Substitutions in a minibinder against an SH3b domain-containing protein

The target was an SH3b domain-containing protein from a Betaproteobacteria bacterium.

Target sequence: MAQRALQTLAASPALWAALFATLGAALCPALGTNTADAAEFRSTSEAAVLYDAPSIKSKALYALGRDYPLEVIVNVEGWLKVRDAAGTVAWIEKRSVGDKRMLTVRGATADVLAQPEASAAVVFKAEQNVLLELVDPSYPTTTPGWAKVRHRDGQTGYVKIAQVWGL

Starting binder: MKFINAIKFKKGVDVDLTKKGDTLIFKITKDDKSFTLEVNFDEAQRNSYKDVEKEIEEKLKELEK

Backbone model:
């Protein structure tokens, strides 16, 4: 039992009752941890490389430009484990990631509208993979279903959250 | 509107990356043969991952000849 406990977790049955209670307690607090599972979205602040491990000596998988949208999954010293819109999971140097929130268009196109309503005038059409800066991170409370975005050329508007990745 | 994409490296190649300003310089090595490719990533989003990946694939084919 002691070696199986060590295999399963660092501290299994040397303290059998405590390990069972600890395991049970870990399962019980899922409600609190679920509220802490809000996605953390960032973007690259410079050209960067995605690696298969948290080391510059590991295999380089992708090269990214600036403002590439990323979801942060794991944060360790010097490195982030991230996911992109294509579902790629890899490691990136923390120094290459900033706090700017970037979204990307996931379908063929997305209409960016003047107001957060379906009947509003189209300001511009964003093609697939176009990058849009999230202007208002409070979108769930101020404009439900819509994200206020800015294109690099300075145009702003509202896009349906279902048409973008990075929220 | 223009696209900004990732450049995917094929399996079986080694990639060394050097940054020089807004330019990434890739040294791509396969089977002890190598070539260098420069990619300028800037705010104007002038590079497409498909165009760069196609160039890499073409250069890899030339190495295998």
């Amino acid at each position: 039992m002691a070696q199986r406990a060590l295999q399963t977790l660092a501290a299994s049955p040397a303290l059998w009752a405590a390990l069972f209670a600890t395991l049970g307690a870990a399962l019980c607090p899922a409600l609190g941890t679920n509220t802490a599972d809000a996605a953390e979205f960032r973007s690259t602040s410079e050209a960067a490389v995605l690696y298969d491990a948290p080391s510059i000596k590991s295999k380089a998988l992708y090269a990214l430009g600036r403002d590439y949208p990323l979801e942060v999954i794991v944060n360790v010293e010097g490195w982030l484990k991230v996911r992109d819109a294509a579902g790629t999971v890899a490691w990136i140097e923390k120094r290459s990631v900033g706090d700017k929130r970037m979204l990307t268009v996931r379908g063929a196109t997305a209409d960016v509208l003047a107001q957060p309503e379906a009947s509003a005038a189209v300001v511009f059409k964003a093609e697939q993979n176009v990058l849009l800066e999230l202007v208002d991170p409070s979108y769930p409370t101020t404009t439900p279903g819509w994200a206020k975005v800015r294109h690099r050329d300075g145009q702003t508007g509202y896009v349906k959250i279902a048409q973008v990745w990075g929220l | 509107m223009k696209f900004i994409n990732a450049i995917k490296f094929k399996k079986g190649v080694d990639v060394d990356l050097t940054k020089k300003g807004d330019t990434l310089i890739f040294k791509i090595t396969k089977d002890d043969k190598s070539f260098t490719l420069e990619v300028n990533f800037d705010e104007a989003q002038r590079n497409s991952y498909k165009d760069v990946e196609k160039e890499i694939e073409e250069k890899l084919k030339e190495l295998e000849k």

All structures and binding outcomes here were computed, and none was tested by experiment.

1. D22E + L24F made for a much better predicted binder. The binder's Asp22 had only grazed target Arg66, whereas the longer Glu22 formed a salt bridge with it. On the binder's third strand, Leu24 had rested on target Ala47, and the phenylalanine ring covered Ala48 and Val49 as well. Either change could have supplied the gain, and both entered the parent sequence.

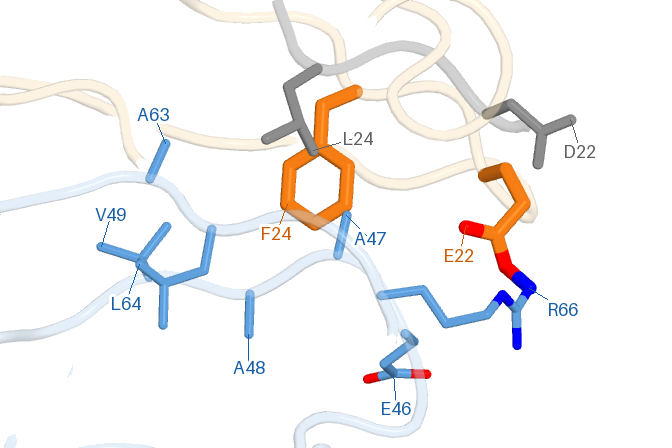
D22E + L24F near target Ala47, Val49 and Arg66, with old side chains gray, new ones orange and target residues blue. Here and below, any dashes link polar atoms that lie close in one sampled model; the text goes by what most predictions agree on, which may be fewer bonds.

2. The F3E + K11E variant, set against the parent sequence, was a weaker binder in the prediction. Phe3, in the binder's N-terminal loop, had packed against target Asn129 and Val130 and hydrogen-bonded through its backbone to Gln128 and Asn129. Glutamate kept only glancing contact. Binder Glu11 gained a salt bridge to target Lys59, but the one between Glu22 and target Arg66 disappeared.

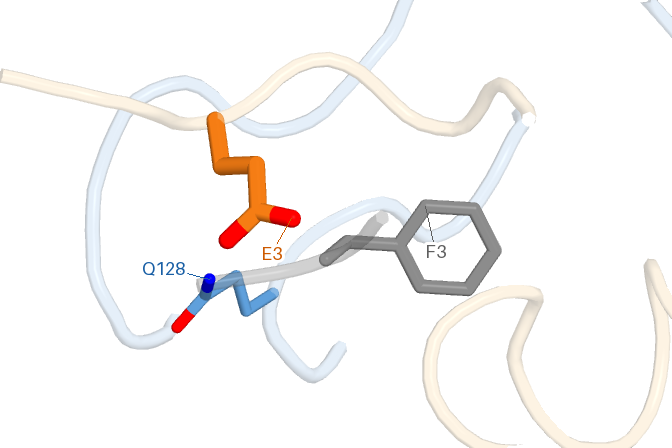
F3E near target Gln128, with the old binder superposed on the new pose.

3. There was reason to expect that L17I + E22W would weaken binding. Ile17, on the binder's second strand, met target Val49 as leucine had. Trp22 lay against target Glu46, Ala47 and Arg66 but could not replace the salt bridge, a plausible cost. Binder Phe3 and Asn5 also lost their hydrogen bonds to target Asn129.

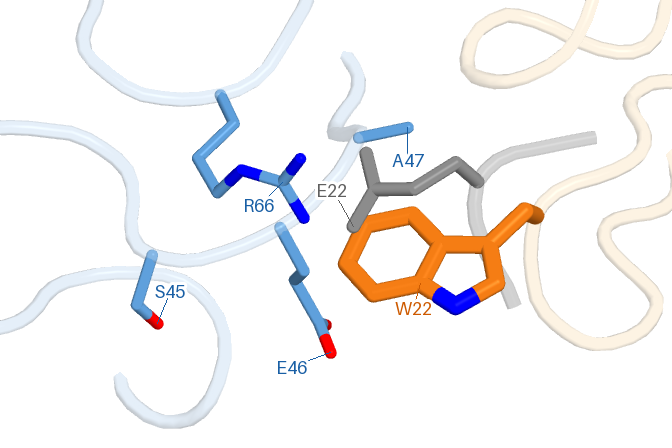
E22W beside target Glu46, Ala47 and Arg66.

4. M1K + L17I gave a worse predicted binder. Binder residue 1 only brushed the target as either methionine or lysine, and Ile17 still sat on target Val49. The losses lay elsewhere: binder Phe3 and Asn5 gave up their hydrogen bonds to target Asn129, and Asn5 left Leu131. The N-terminal loop seemed to have loosened, though neither substitution could be singled out.

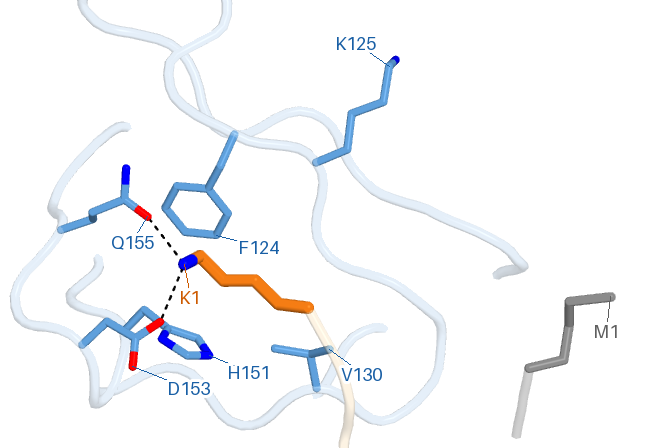
M1K near target Val130 and His151, with the old binder superposed on the new pose.

5. The L17V + K19R variant was computed to bind about as well as the parent sequence, which was retained. Binder Val17 still reached target Val49. Arg19 kept the lysine's salt bridge to target Glu46 and added hydrogen bonds to Ser96 and the Ala47 backbone. It also approached the positively charged target Arg95, which may have offset those additions.

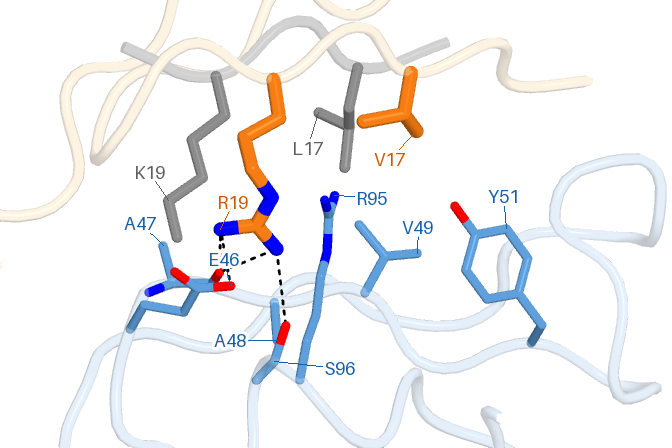
L17V + K19R among target Glu46, Val49, Arg95 and Ser96.

6. Binding was expected to weaken with N5F + R46E. Binder Asn5 had packed against target Tyr68 and Leu131 and hydrogen-bonded to the Asn129 backbone. Phe5 traded all this for a backbone hydrogen bond to target Gly65, the pose shifted, and Phe3 lost its bond to Asn129. In the binder's first helix, Glu46 turned a like-charge encounter with target Arg152 into a salt bridge, but that did not rescue the pair.

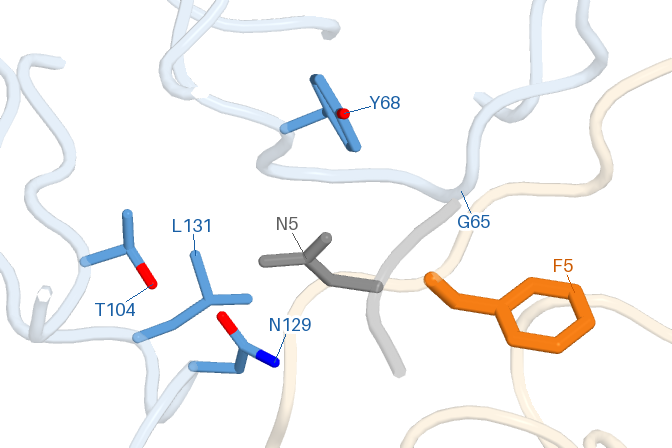
N5F near target Gly65, Tyr68, Asn129 and Leu131.

7. N5W + E22L produced a far worse binder in the model. Binder Trp5 preserved the asparagine's contacts and added a backbone hydrogen bond to target Gly65, while Leu22 lost target Arg66 and found no other steady partner. The missing salt bridge was the most visible cost, although the bulk of tryptophan could also have mattered.

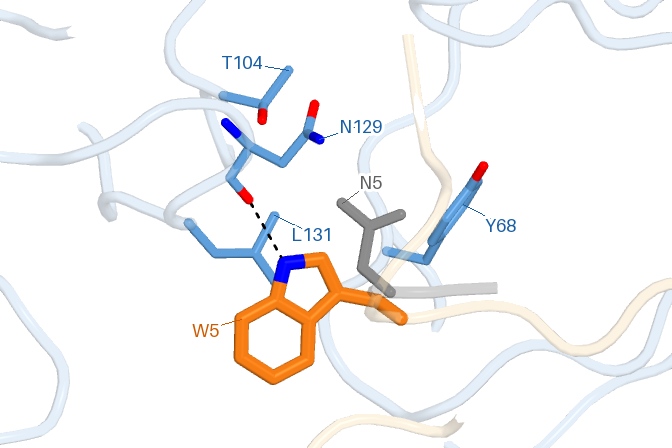
N5W near target Tyr68, Asn129 and Leu131.

8. The F41M variant was predicted to bind far more strongly than the parent sequence. From the binder's first helix, methionine touched the same target residues as phenylalanine: Ala47, Ala63, Leu64 and Gly65. Elsewhere, the backbone of binder Val13 gained a hydrogen bond to target Lys59. The contacts hardly explained so large a gain, but a flexible side chain may have fitted this surface better than a rigid ring. Met41 was carried forward.

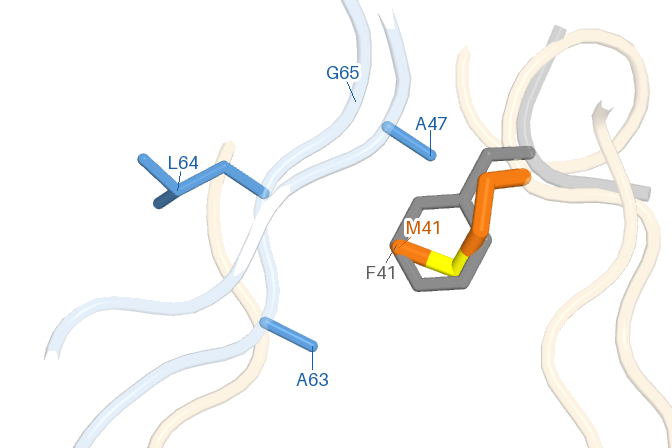
F41M against target Ala47, Ala63, Leu64 and Gly65.

9. F3E alone was expected to make binding much weaker. Binder Glu3 lost the packing on target Asn129 and Val130 and the backbone hydrogen bonds to Gln128 and Asn129, and Val13 let go of target Lys59. This variant isolated the cost at position 3. The ring had probably held the backbone in place, which a charged side chain that favors water would do poorly.

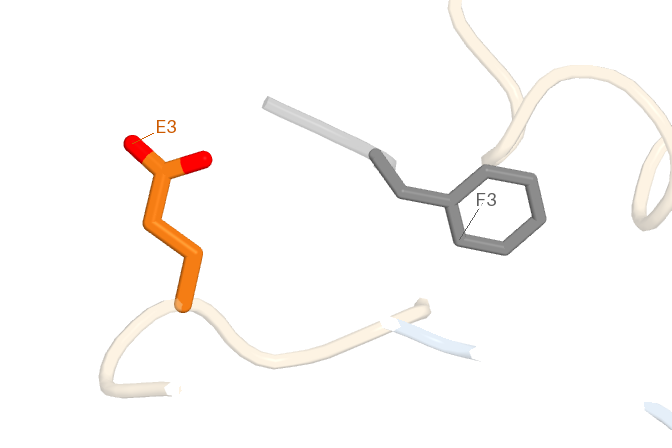
F3E, with the old binder superposed on the new pose and no target residue close enough to draw.

10. F3E + E57D made for a much poorer predicted binder. Binder Glu3 merely brushed target Asn129, and position 57, in the second helix, had no steady target contact with either acid. Removing Phe3 was probably enough to account for the result.

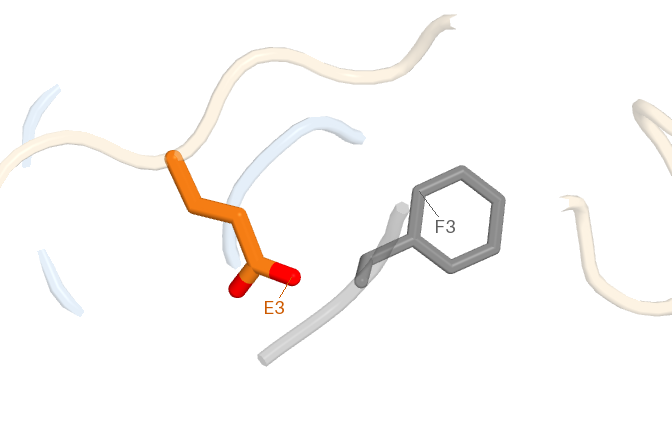
F3E in this variant, with the old binder superposed and no target residue near enough to show.

11. The F3E + K11E variant, now built on the parent sequence containing Met41, was a far weaker binder by prediction. Binder Glu3 kept a backbone hydrogen bond to target Asn129 but none of the ring's packing, and Asn5 lost Asn129 and Leu131. Glu11 only grazed target Lys59, without the earlier salt bridge.

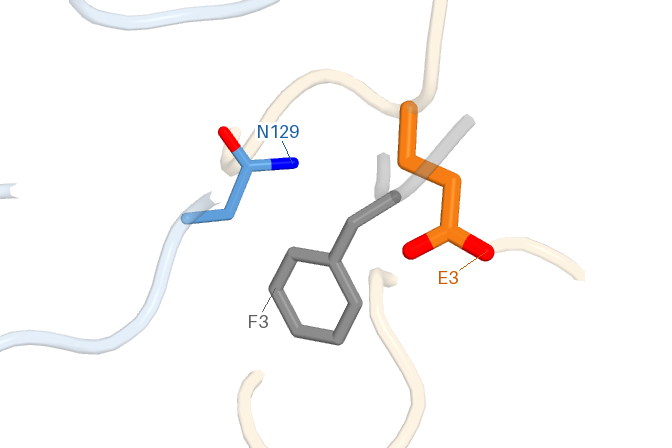
F3E near target Asn129, with the old binder superposed on the new pose.

12. There was reason to expect much weaker binding from F3E + V13A. Binder Glu3 skimmed target Gln128 through Leu131 without gripping them. Ala13, in a binder loop, lacked valine's backbone hydrogen bond to target Lys59, but F3E alone had also broken that bond, so alanine's own effect was unclear.

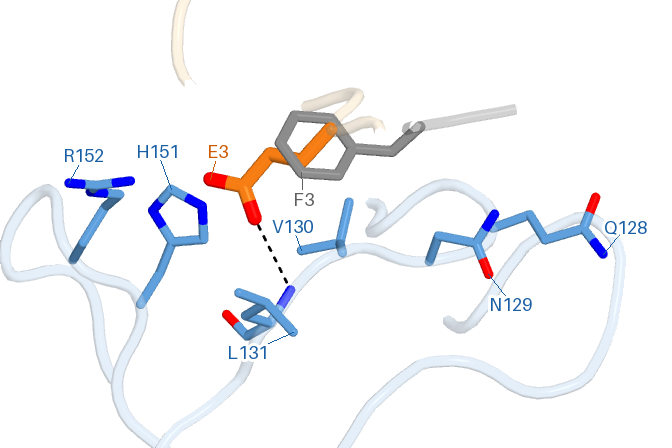
F3E near target Gln128, Asn129, Val130 and Leu131.

13. F3E + G12E yielded a worse modelled binder. Binder Glu3 again lost its packing and hydrogen bonds, and Asn5 left target Leu131. Unlike glycine, Glu12 lightly touched target Lys59, and the backbone of binder Lys11 gained a hydrogen bond to that residue. This may have been why the drop was milder than with F3E alone.

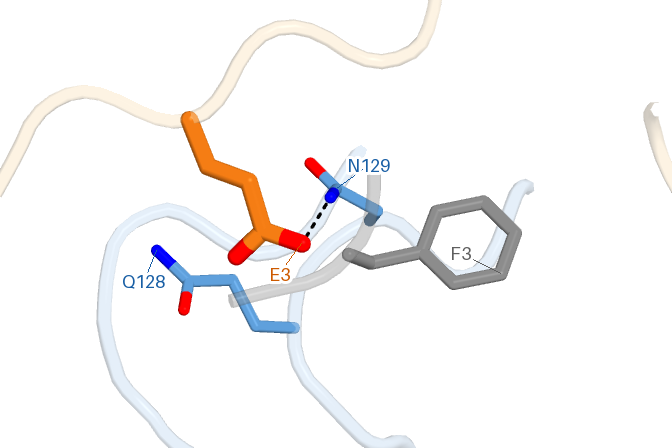
F3E near target Gln128 and Asn129, with the old binder superposed on the new pose.

14. The K11E variant was predicted to be roughly equivalent to the parent sequence and was not kept. Neither lysine nor glutamate at this binder loop position held a steady target contact, consistent with the charge reversal mattering little.

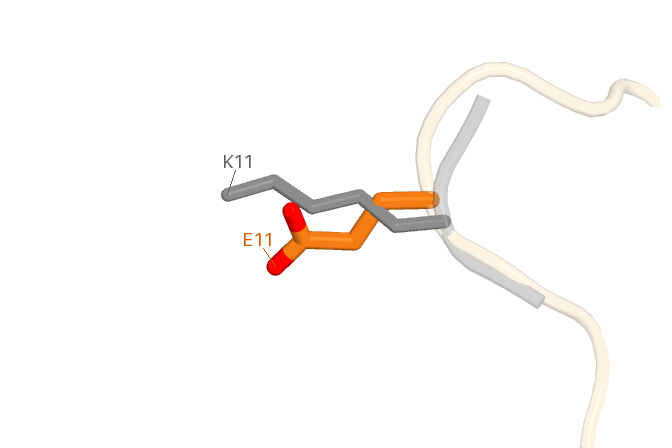
K11E, with no target residue close enough to draw.

15. Binding was expected to become far weaker with D16E. Position 16, on the binder's second strand, had no steady target contact before or after. Binder Phe3 lost its hydrogen bond to target Asn129, but the contacts did not explain how so conservative a substitution cost so much.

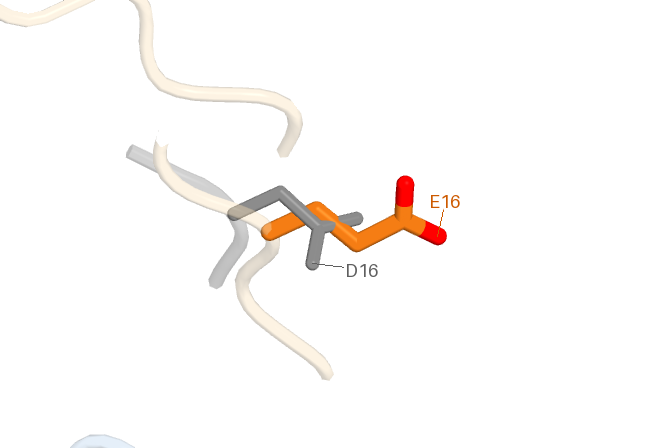
D16E, with no target residue within drawing range.

16. K11E + L17I made for a better predicted binder, and both substitutions were kept. Binder Glu11 had no steady target partner, and Ile17 packed on target Val49 as leucine had, so the contacts offered no clear explanation. Since K11E alone had been neutral, the gain pointed to isoleucine, whose branched side chain suits a strand, or to the combination. L17I had earlier appeared in two poorer variants, but with other partners and before Met41.

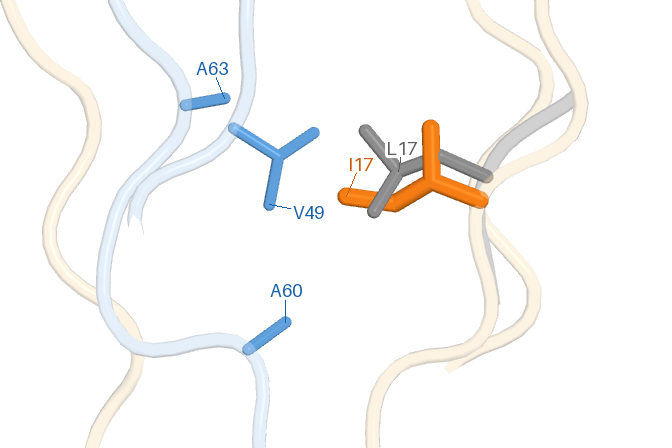
L17I near target Val49, Ala60 and Ala63.

That variant was the best overall. It carried K11E + L17I + D22E + L24F + F41M and was predicted, with a confidently modelled interface, to bind far better than the starting design.

Final binder: MKFINAIKFKEGVDVDITKKGETFIFKITKDDKSFTLEVNMDEAQRNSYKDVEKEIEEKLKELEK

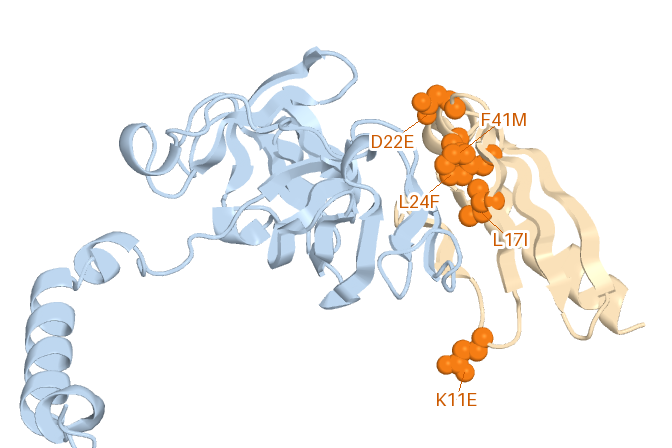
The final complex, with the target pale blue, the binder pale orange and side chains that differ from the start as orange spheres.

The predictions favored a binder that paired its first strand with the target's, through backbone hydrogen bonds from Ile7 to target Ala63 and from Phe9 to target Leu61. Around that pairing they favored nonpolar side chains: isoleucine at 17 against target Val49, phenylalanine at 24 over Ala47 and Ala48, and methionine in place of phenylalanine at 41, beside Ala47. The binder's N-terminal loop formed a second anchor, with Phe3 on target Asn129 and Val130 and Asn5 on Tyr68 and Leu131. An acid near target Arg66 also appeared useful, although in the final model binder Asp42 made that salt bridge instead of Glu22.

The changes to avoid were glutamate at binder position 3 and, for unexplained reasons, at 16. Aromatic residues at 5 and hydrophobic ones at 22 also fared poorly, though they were tried only alongside other substitutions.